# Redesigning a nanobody against mycoredoxin

Our target was mycoredoxin, with this sequence: MNVSQILPPGLELPEEGSVTMFSTSWCGYCRRLKSQLDRQGIGYTEVNIETTPGTAELVETINGGNQTVPTVLFPDGSSATNPSLAEVEKRLA

Here is the starting nanobody, numbered sequentially and not by an antibody scheme: ELQLVESGGGLVQAGGSLTVSCAASGDMSGVDIMGWSRQAPGKERELVAEIDSDGDIYYADTVKGRFTISRDNAKNTLYLQMNSLKPEDTAMYYCAAEKLITPHGYVTHWGQGTQVTVSG

In silico complex, binder last:
């Protein structure tokens, strides 16, 4: 799914080479992926879906009815649900 | 069904040490991230420490240098060694496990908690 047409107001696609990570305050996989991205020098913007209007709904749409995090948004408007580091690297290549 | 049972809580004097344990049993398939959270009366639950299947560890700033998380995969047991305990460490300590159910989907399992009370 490409989500560029359904982003909530004020949310833009990430820059080339970086990602947007949708997260919550209680998310072990989010913490792990952030640590992995940091080690690889891959930039990201974290968006907490509990506090940013419209983003819980966006993630729910991406995931087909659930709000599983991390959900990662790529510069081309594509997304991935709970991706591995390797999947993120492949999509940015 | 995955079950998590904490034990080892109790009363300890400030400056003392205590180890709490979490025995995991049942369907361990897909279990990856395990960790400890705690909740004091009237406060929100806060993350204490996590360890994943690759051995990567996270500690909350409030416990760094005092607490050590470890995991014995042969016994399916998660540990939290707590040293230099302070009254503010008083809380119910909960074990958690993140269990992958698909390549990208997971559920979080929680134990029932073990009480740690630090006096003094």
């Amino acid at each position: 799914m490409n989500v560029s047409q359904i982003l909530p107001p004020g949310l833009e696609l990430p820059e080339e080479g970086s990602v947007t990570m949708f997260s919550t305050s209680w998310c072990g996989y989010c913490r792990r992926l952030k640590s992995q991205l940091d080690r690889q020098g891959i930039g990201y913007t974290e968006v907490n879906i509990e506090t940013t209007p419209g983003t819980a709904e966006l993630v729910e749409t991406i995931n087909g009815g659930n709000q599983t995090v991390p959900t990662v948004l790529f510069p081309d408007g594509s997304s991935a649900t709970n991706p591995s580091l390797a999947e993120v690297e492949k999509r940015l290549a | 069904e995955l079950q998590l049972v904490e034990s080892g809580g109790g009363l300890v004097q400030a400056g003392g040490s205590l180890t709490v344990s979490c025995a995991a049993s049942g369907d361990m398939s897909g279990v990856d991230i395990m960790g400890w959270s705690r909740q004091a009366p009237g406060k929100e639950r806060e993350l204490v420490a996590e360890i994943d299947s690759d051995g990567d560890i996270y500690y909350a700033d409030t416990v760094k240098g005092r607490f050590t998380i470890s995991r014995d995969n042969a016994k399916n047991t998660l540990y939290l060694q707590m040293n230099s305990l302070k009254p503010e460490d008083t809380a119910m300590y909960y074990c958690a496990a993140e269990k992958l159910i698909t390549p990208h989907g997971y559920v979080t399992h929680w134990g029932q908690g073990t009480q740690v009370t630090v006096s003094g």

Every structure and every change in binding that follows was predicted by computation; none was measured.

## 1. Tyr106→Phe

Let's begin in the binder's CDR3, with Tyr106→Phe. The tyrosine lay against target Tyr29 and Asn82 and hydrogen-bonded to the backbone of target Val69.

In silico, this variant underperformed its parent, the best design so far, which here was the starting nanobody. It could not be placed reliably on the target. Phenylalanine keeps the ring and lacks only the hydroxyl, so the bond to Val69 probably mattered.

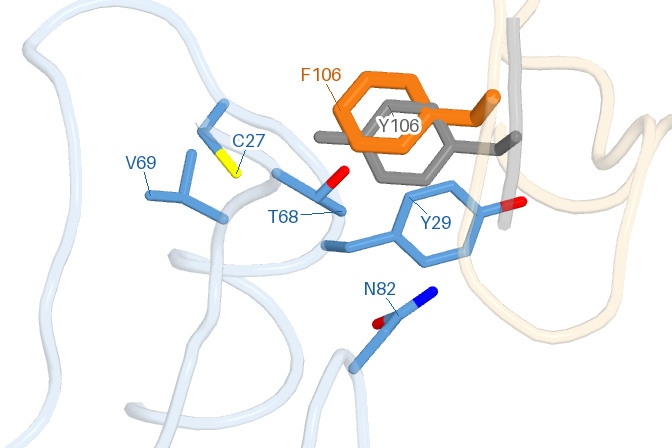
Binder Tyr106→Phe, with the old side chain in gray, the new one in orange, and target residues including Tyr29, Val69 and Asn82 in blue. Throughout, dashed lines are the polar contacts of just the one model drawn; the text goes by what most predictions agree on, which may be fewer bonds.

## 2. His104→Tyr

Nearby in CDR3 came His104→Tyr. The histidine hydrogen-bonded to the backbone of target Thr81 and Asn82, and its own backbone also bonded to Asn82.

The variant underperformed by a wide margin in silico, and no trustworthy complex emerged. A target's backbone offers hydrogen bonds in fairly fixed places, and the longer tyrosine may have been unable to meet them.

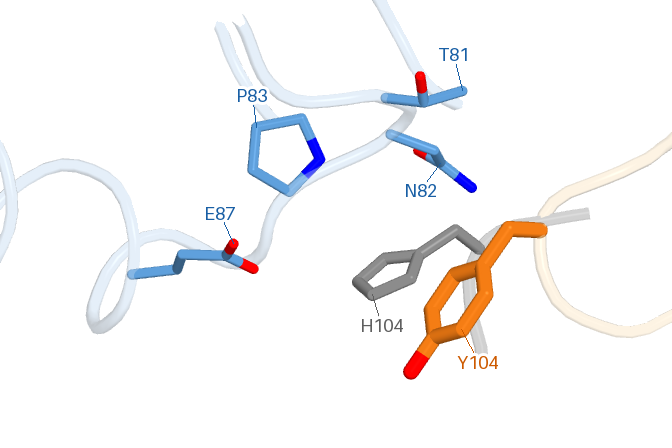
Binder His104→Tyr beside target Thr81, Asn82, Pro83 and Glu87.

## 3. Ile33→Leu

Now to CDR1 and Ile33→Leu. The isoleucine rested on Gly28 and Tyr29, in a helix of the target.

Leucine underperformed the parent in silico, leaving the binding geometry uncertain. These side chains are isomers, so the likely issue was shape. Glycine exposes a patch of helix surface, and isoleucine may have fitted that patch more closely.

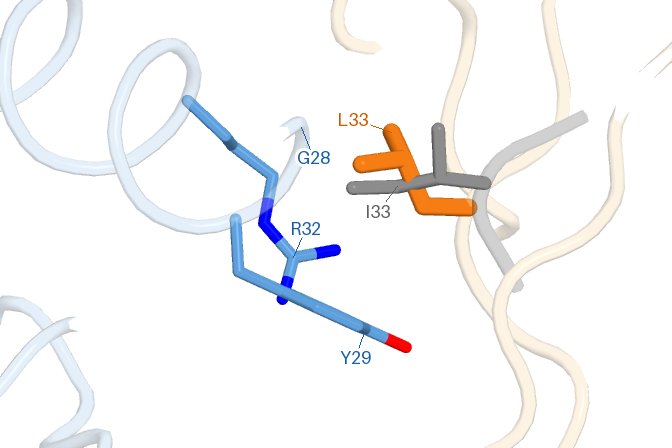
Binder Ile33→Leu with target Gly28, Tyr29 and Arg32.

## 4. Tyr106→Thr

Tyr106→Thr put a small side chain with a hydroxyl where the binder's tyrosine had touched target Tyr29 and Asn82 and bonded to Val69.

This one underperformed badly in silico, with no dependable placement. Threonine's hydroxyl sits close to the main chain, so it presumably fell short of Val69, and there was no ring left for packing.

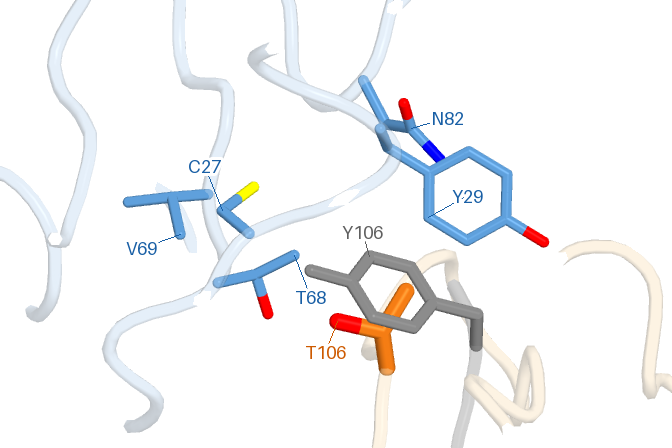
Binder Tyr106→Thr near target Tyr29, Val69 and Asn82.

## 5. Asp52→Gln

In CDR2, Asp52→Gln replaced an aspartate that leaned on target Arg32 and formed a salt bridge with it.

The variant roughly matched the parent in silico, and the parent was retained. Glutamine still touched Arg32, without the salt bridge. Perhaps that loss cost little because binder Asp32 also paired with the same arginine.

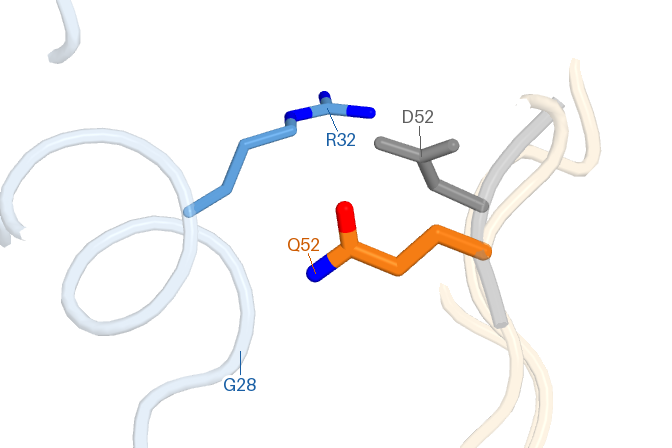
Binder Asp52→Gln with target Gly28 and Arg32.

## 6. Ile33→Val

Ile33→Val took one carbon from the CDR1 side chain that covered target Gly28 and Tyr29.

In silico, valine heavily underperformed the parent, and the complex could not be modelled with confidence. Valine preserved isoleucine's branching, whereas leucine had preserved its size. Together they suggest that this spot needed both.

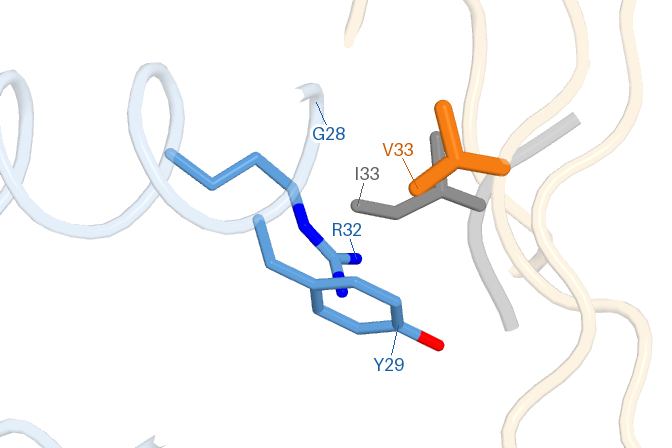
Binder Ile33→Val beside target Gly28, Tyr29 and Arg32.

## 7. Gly105→Tyr

Gly105→Tyr added a large ring between His104 and Tyr106 in the binder's CDR3. The glycine had made no consistent contact with the target.

The variant outperformed the parent in silico and took its place. Tyr105 settled against Asn66 in a target loop. Farther away, the binder's framework gained hydrogen bonds to target Ser25, through Glu44 and the backbone of Arg45. In exchange, Glu44 came near the like charge of target Glu50, and the backbone of binder His104 lost its bond to target Asn82. The benefit may have come from the new packing, from a shift that engaged the framework, or from both.

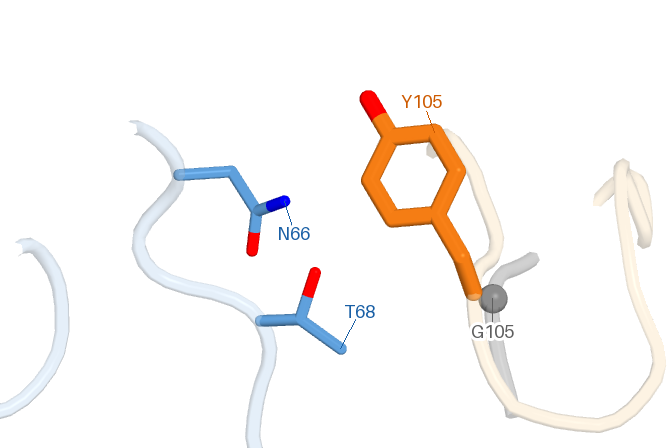
Binder Gly105→Tyr with target Asn66 and Thr68.

## 8. Thr108→Ile

With Tyr105 in place, Thr108→Ile changed a CDR3 residue that only grazed target Trp26.

It underperformed the new parent in silico. Isoleucine made no more of Trp26 than threonine had. Binder His104 gained packing against target Thr81, but the framework's bonds to target Ser25 disappeared, and binder Glu44 moved away from target Glu50. Losing the Ser25 bonds plausibly outweighed the rest.

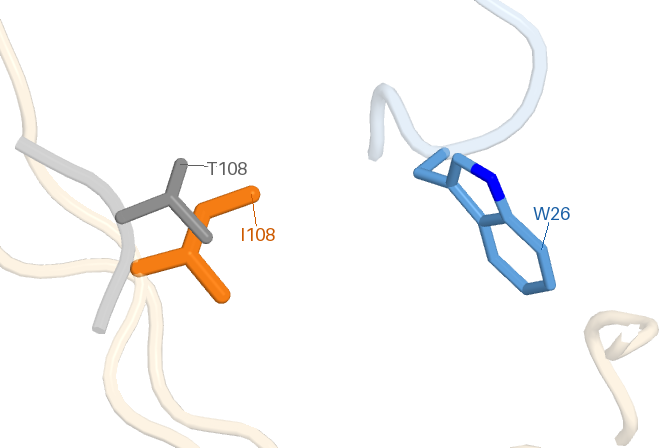
Binder Thr108→Ile next to target Trp26.

## 9. Tyr106→Arg

Next came Tyr106→Arg. In this parent, the binder's tyrosine touched target Thr68 as well as Tyr29 and Asn82, and it still bonded to the Val69 backbone.

Arginine underperformed severely in silico and gave no credible binding arrangement. A flexible, charged chain was probably a poor substitute for a rigid ring that held its hydroxyl in position.

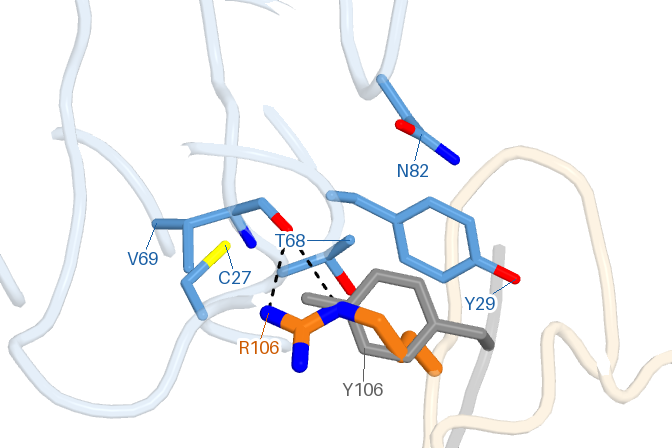
Binder Tyr106→Arg among target Tyr29, Thr68, Val69 and Asn82.

## 10. Tyr106→Phe

Tyr106→Phe then returned, now next to binder Tyr105. The original ring lay against target Tyr29, Thr68 and Asn82, with its hydroxyl bonded to Val69.

This time the variant underperformed its parent greatly in silico, and its position on the target was again unresolved. The neighboring tyrosine apparently could not make up for the missing hydroxyl.

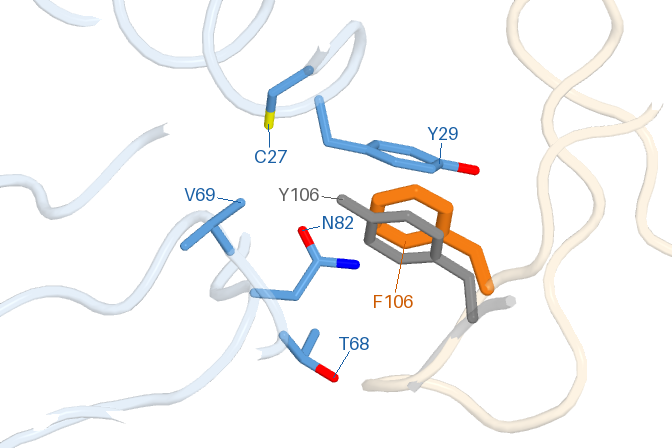
Binder Tyr106→Phe with target Tyr29, Thr68, Val69 and Asn82.

## 11. Pro103→Phe

Pro103→Phe introduced an aromatic ring at a CDR3 position that just brushed target Asn82.

The replacement underperformed in silico. Phenylalanine found no lasting partner. Binder Asp52 and His104 gained packing against target Arg32 and Thr81, respectively, while the framework lost its bonds to target Ser25 and its closeness to target Glu50. Proline restricts the backbone, so it may have helped shape the loop and seat the nanobody.

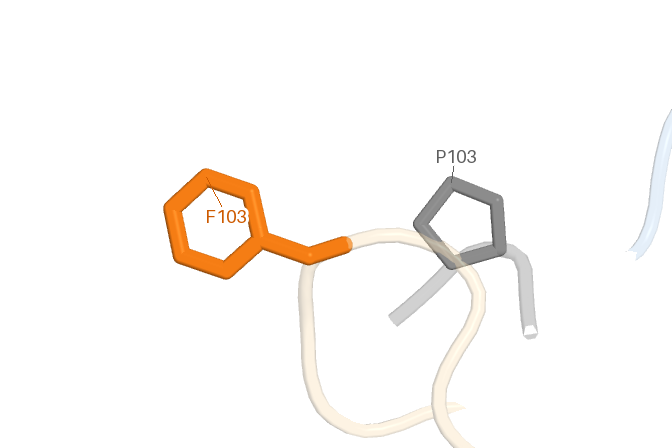
Binder Pro103→Phe, with the old binder laid onto the new pose and no target residue close enough to draw.

## 12. Tyr106→Ala

Tyr106→Ala left a methyl group in place of the binder side chain that had contacted target Tyr29, Thr68, Val69 and Asn82.

In silico, alanine underperformed by a long way, without a convincing model of the complex. That fits the other replacements here: the site seemed to need both the ring and the hydroxyl at its tip.

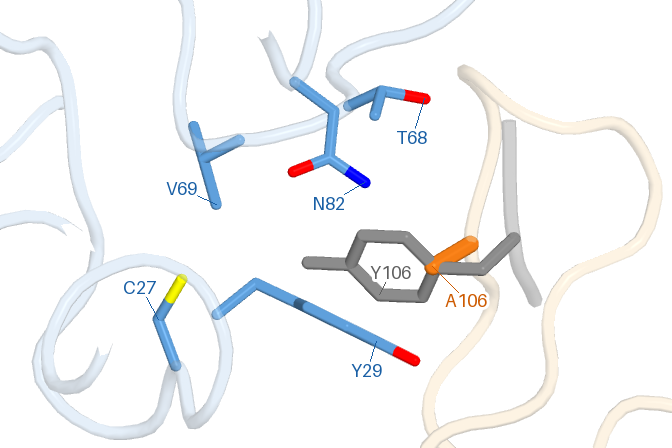
Binder Tyr106→Ala near target Tyr29, Thr68, Val69 and Asn82.

## 13. Tyr58→Trp

Let's return to CDR2 for Tyr58→Trp. The tyrosine lay against Arg31 on the target helix.

Tryptophan outperformed the parent in silico and was carried forward with Tyr105. It touched the same arginine, and no contacts changed elsewhere. Arginine packs well against aromatic faces, so the broader indole may simply have improved an existing contact.

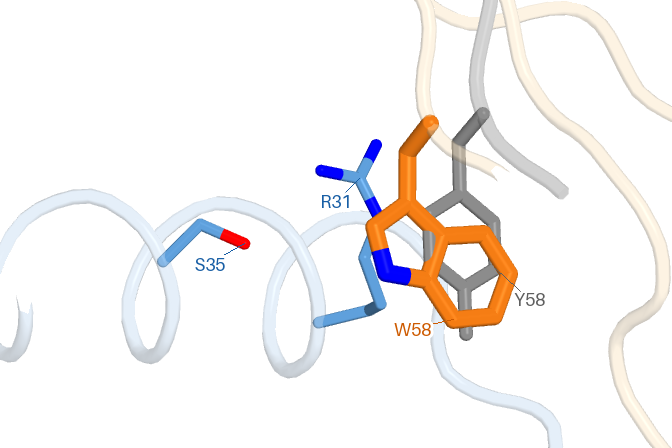
Binder Tyr58→Trp with target Arg31 and Ser35.

## 14. Met28→Leu

Met28→Leu exchanged one hydrophobic residue for another in the binder's CDR1. The methionine had no regular contact with the target.

The two designs came out about level in silico, so methionine stayed. Leucine did not engage the target either, which probably explains the lack of effect.

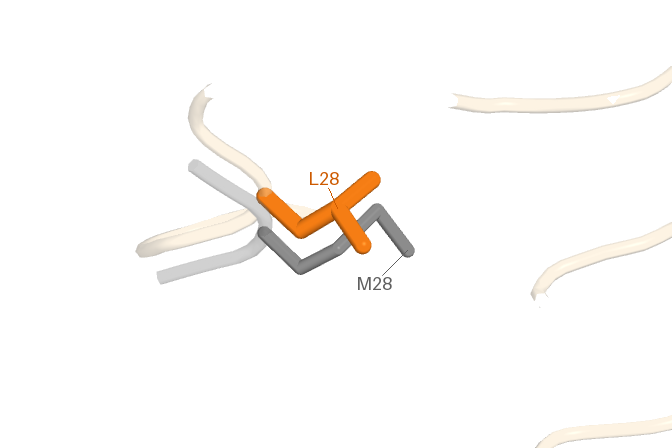
Binder Met28→Leu, with no target residue near enough to show.

## 15. Asp32→Asn

Also in CDR1, Asp32→Asn turned a carboxylate into an amide. The aspartate packed against target Tyr29, hydrogen-bonded to it, and formed a salt bridge with target Arg32.

The variant sharply underperformed in silico. Asparagine only skimmed those two residues, although binder Glu98 gained a hydrogen bond to the backbone of target Gly28. Since the size hardly changed, the charged carboxylate was likely what held Tyr29 and Arg32.

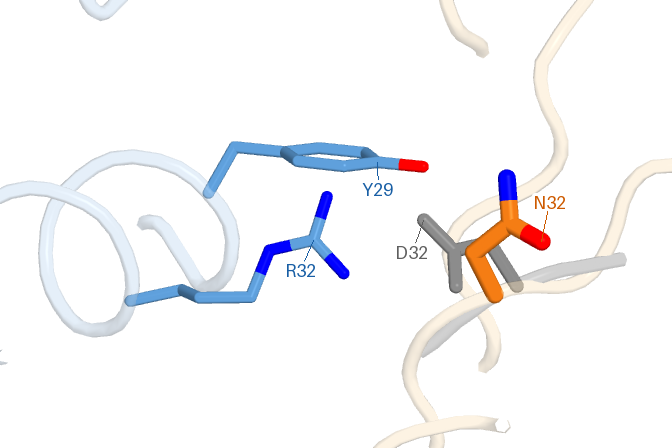
Binder Asp32→Asn beside target Tyr29 and Arg32.

## 16. His104→Tyr

His104→Tyr came up again, on the parent carrying Trp58 and Tyr105. The histidine side chain still bonded to the backbone of target Thr81 and Asn82.

Tyrosine underperformed in silico here too. This time its contacts could be read: the hydrogen bonds were gone, leaving only a faint touch on both residues. That supports the idea that histidine's compact ring put its nitrogens at a suitable distance.

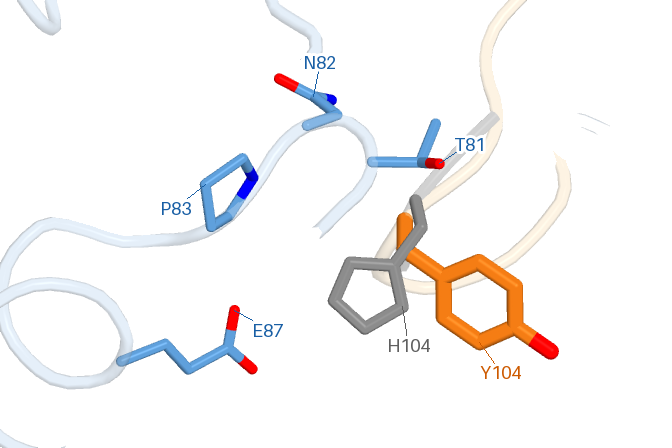
Binder His104→Tyr with target Thr81, Asn82, Pro83 and Glu87.

## 17. Tyr106→Arg

The same parent received Tyr106→Arg. As before, the tyrosine sat against target Tyr29, Thr68 and Asn82 and bonded to Val69.

The variant underperformed markedly in silico, and no reliable complex was found. Trp58 evidently did not compensate, presumably because its contact lay on another part of the target.

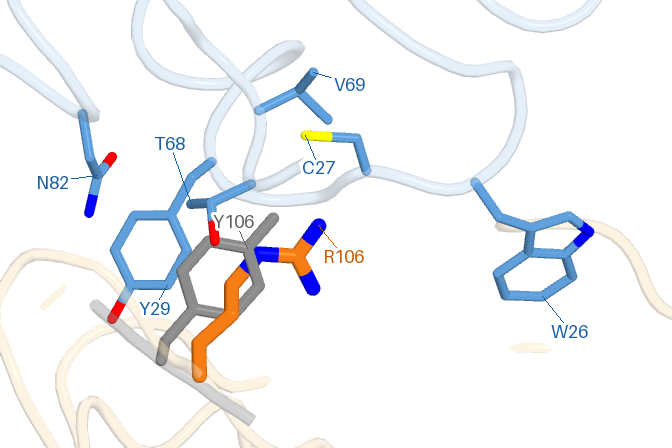
Binder Tyr106→Arg near target Trp26, Tyr29, Thr68, Val69 and Asn82.

## 18. Asp56→Ser

Asp56→Ser removed a negative charge from CDR2. This aspartate had paired with target Arg39 in the starting design, but had no persistent target contact in the current parent.

In silico, the serine variant outperformed the parent and succeeded it. Ser56 made no stable contact of its own, yet nearby binder Asp52 gained a salt bridge to target Arg31. The effect was probably indirect: with one fewer negative neighbor, Asp52 may have been freer to turn toward that arginine.

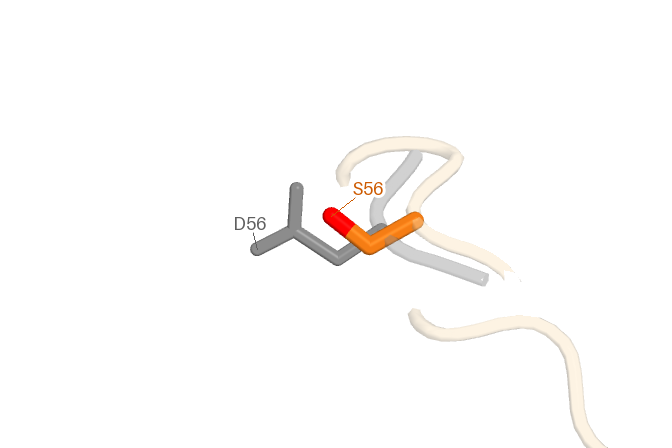
Binder Asp56→Ser, with no target residue within drawing range.

## 19. Asp32→His

Asp32→His placed an imidazole ring where the binder's aspartate had packed and hydrogen-bonded with target Tyr29 and paired with target Arg32.

Histidine underperformed the parent in silico. It kept only marginal contact with Tyr29, while binder Ile33 lost its packing on target Gly28 and binder Leu100 came off Tyr29. As with asparagine, the missing carboxylate was the likely cause, though the contacts do not explain why histidine cost less.

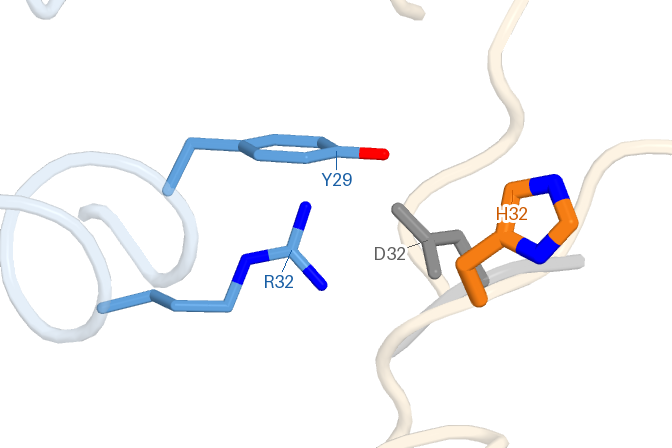
Binder Asp32→His with target Tyr29 and Arg32.

## The resulting design and what the target wanted

The best design overall combined Asp56→Ser, Tyr58→Trp and Gly105→Tyr. It far outperformed the starting nanobody in silico, and its interface was predicted with confidence.

Here is its sequence: ELQLVESGGGLVQAGGSLTVSCAASGDMSGVDIMGWSRQAPGKERELVAEIDSDGSIWYADTVKGRFTISRDNAKNTLYLQMNSLKPEDTAMYYCAAEKLITPHYYVTHWGQGTQVTVSG

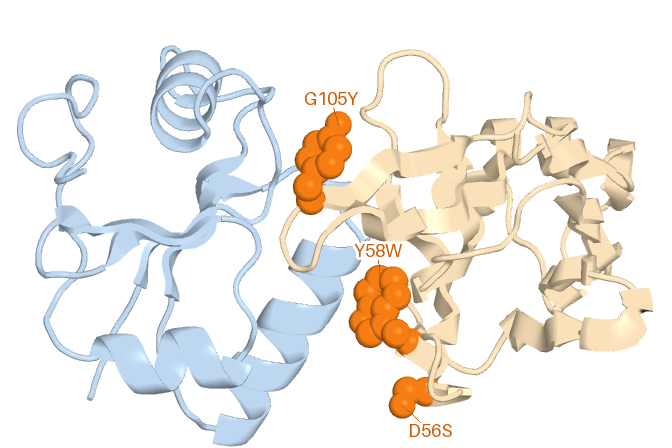
The whole final complex, with the target in pale blue, the binder in pale orange, and side chains that differ from the start as orange spheres.

So what did mycoredoxin want from a binder? Around target Tyr29, the predictions favored precise chemistry: an aspartate at binder position 32 that also paired with target Arg32, an isoleucine at 33 over target Gly28, and a tyrosine at 106 whose hydroxyl reached the backbone of target Val69. Alongside these, they favored histidine over tyrosine at 104, for bonding to the backbone of target Thr81 and Asn82.

The predicted gains lay around that core. They came from large aromatic side chains at binder positions 58 and 105, against target Arg31 and Asn66 respectively, and from a small neutral residue at 56. Binder Glu50 and Asp52 supplied negative charge for the helix arginines, although Asp52 tolerated glutamine in the starting design. The framework met target Ser25 and Trp26 through Glu44, Arg45, Leu47 and Trp110, none of which was replaced directly.

As for what to avoid, the predictions disfavored even conservative replacements at binder positions 32, 33 and 106. They also disfavored hydrophobic bulk at 103 or 108, which found no new packing of its own and came with the loss of the framework's bonds to target Ser25.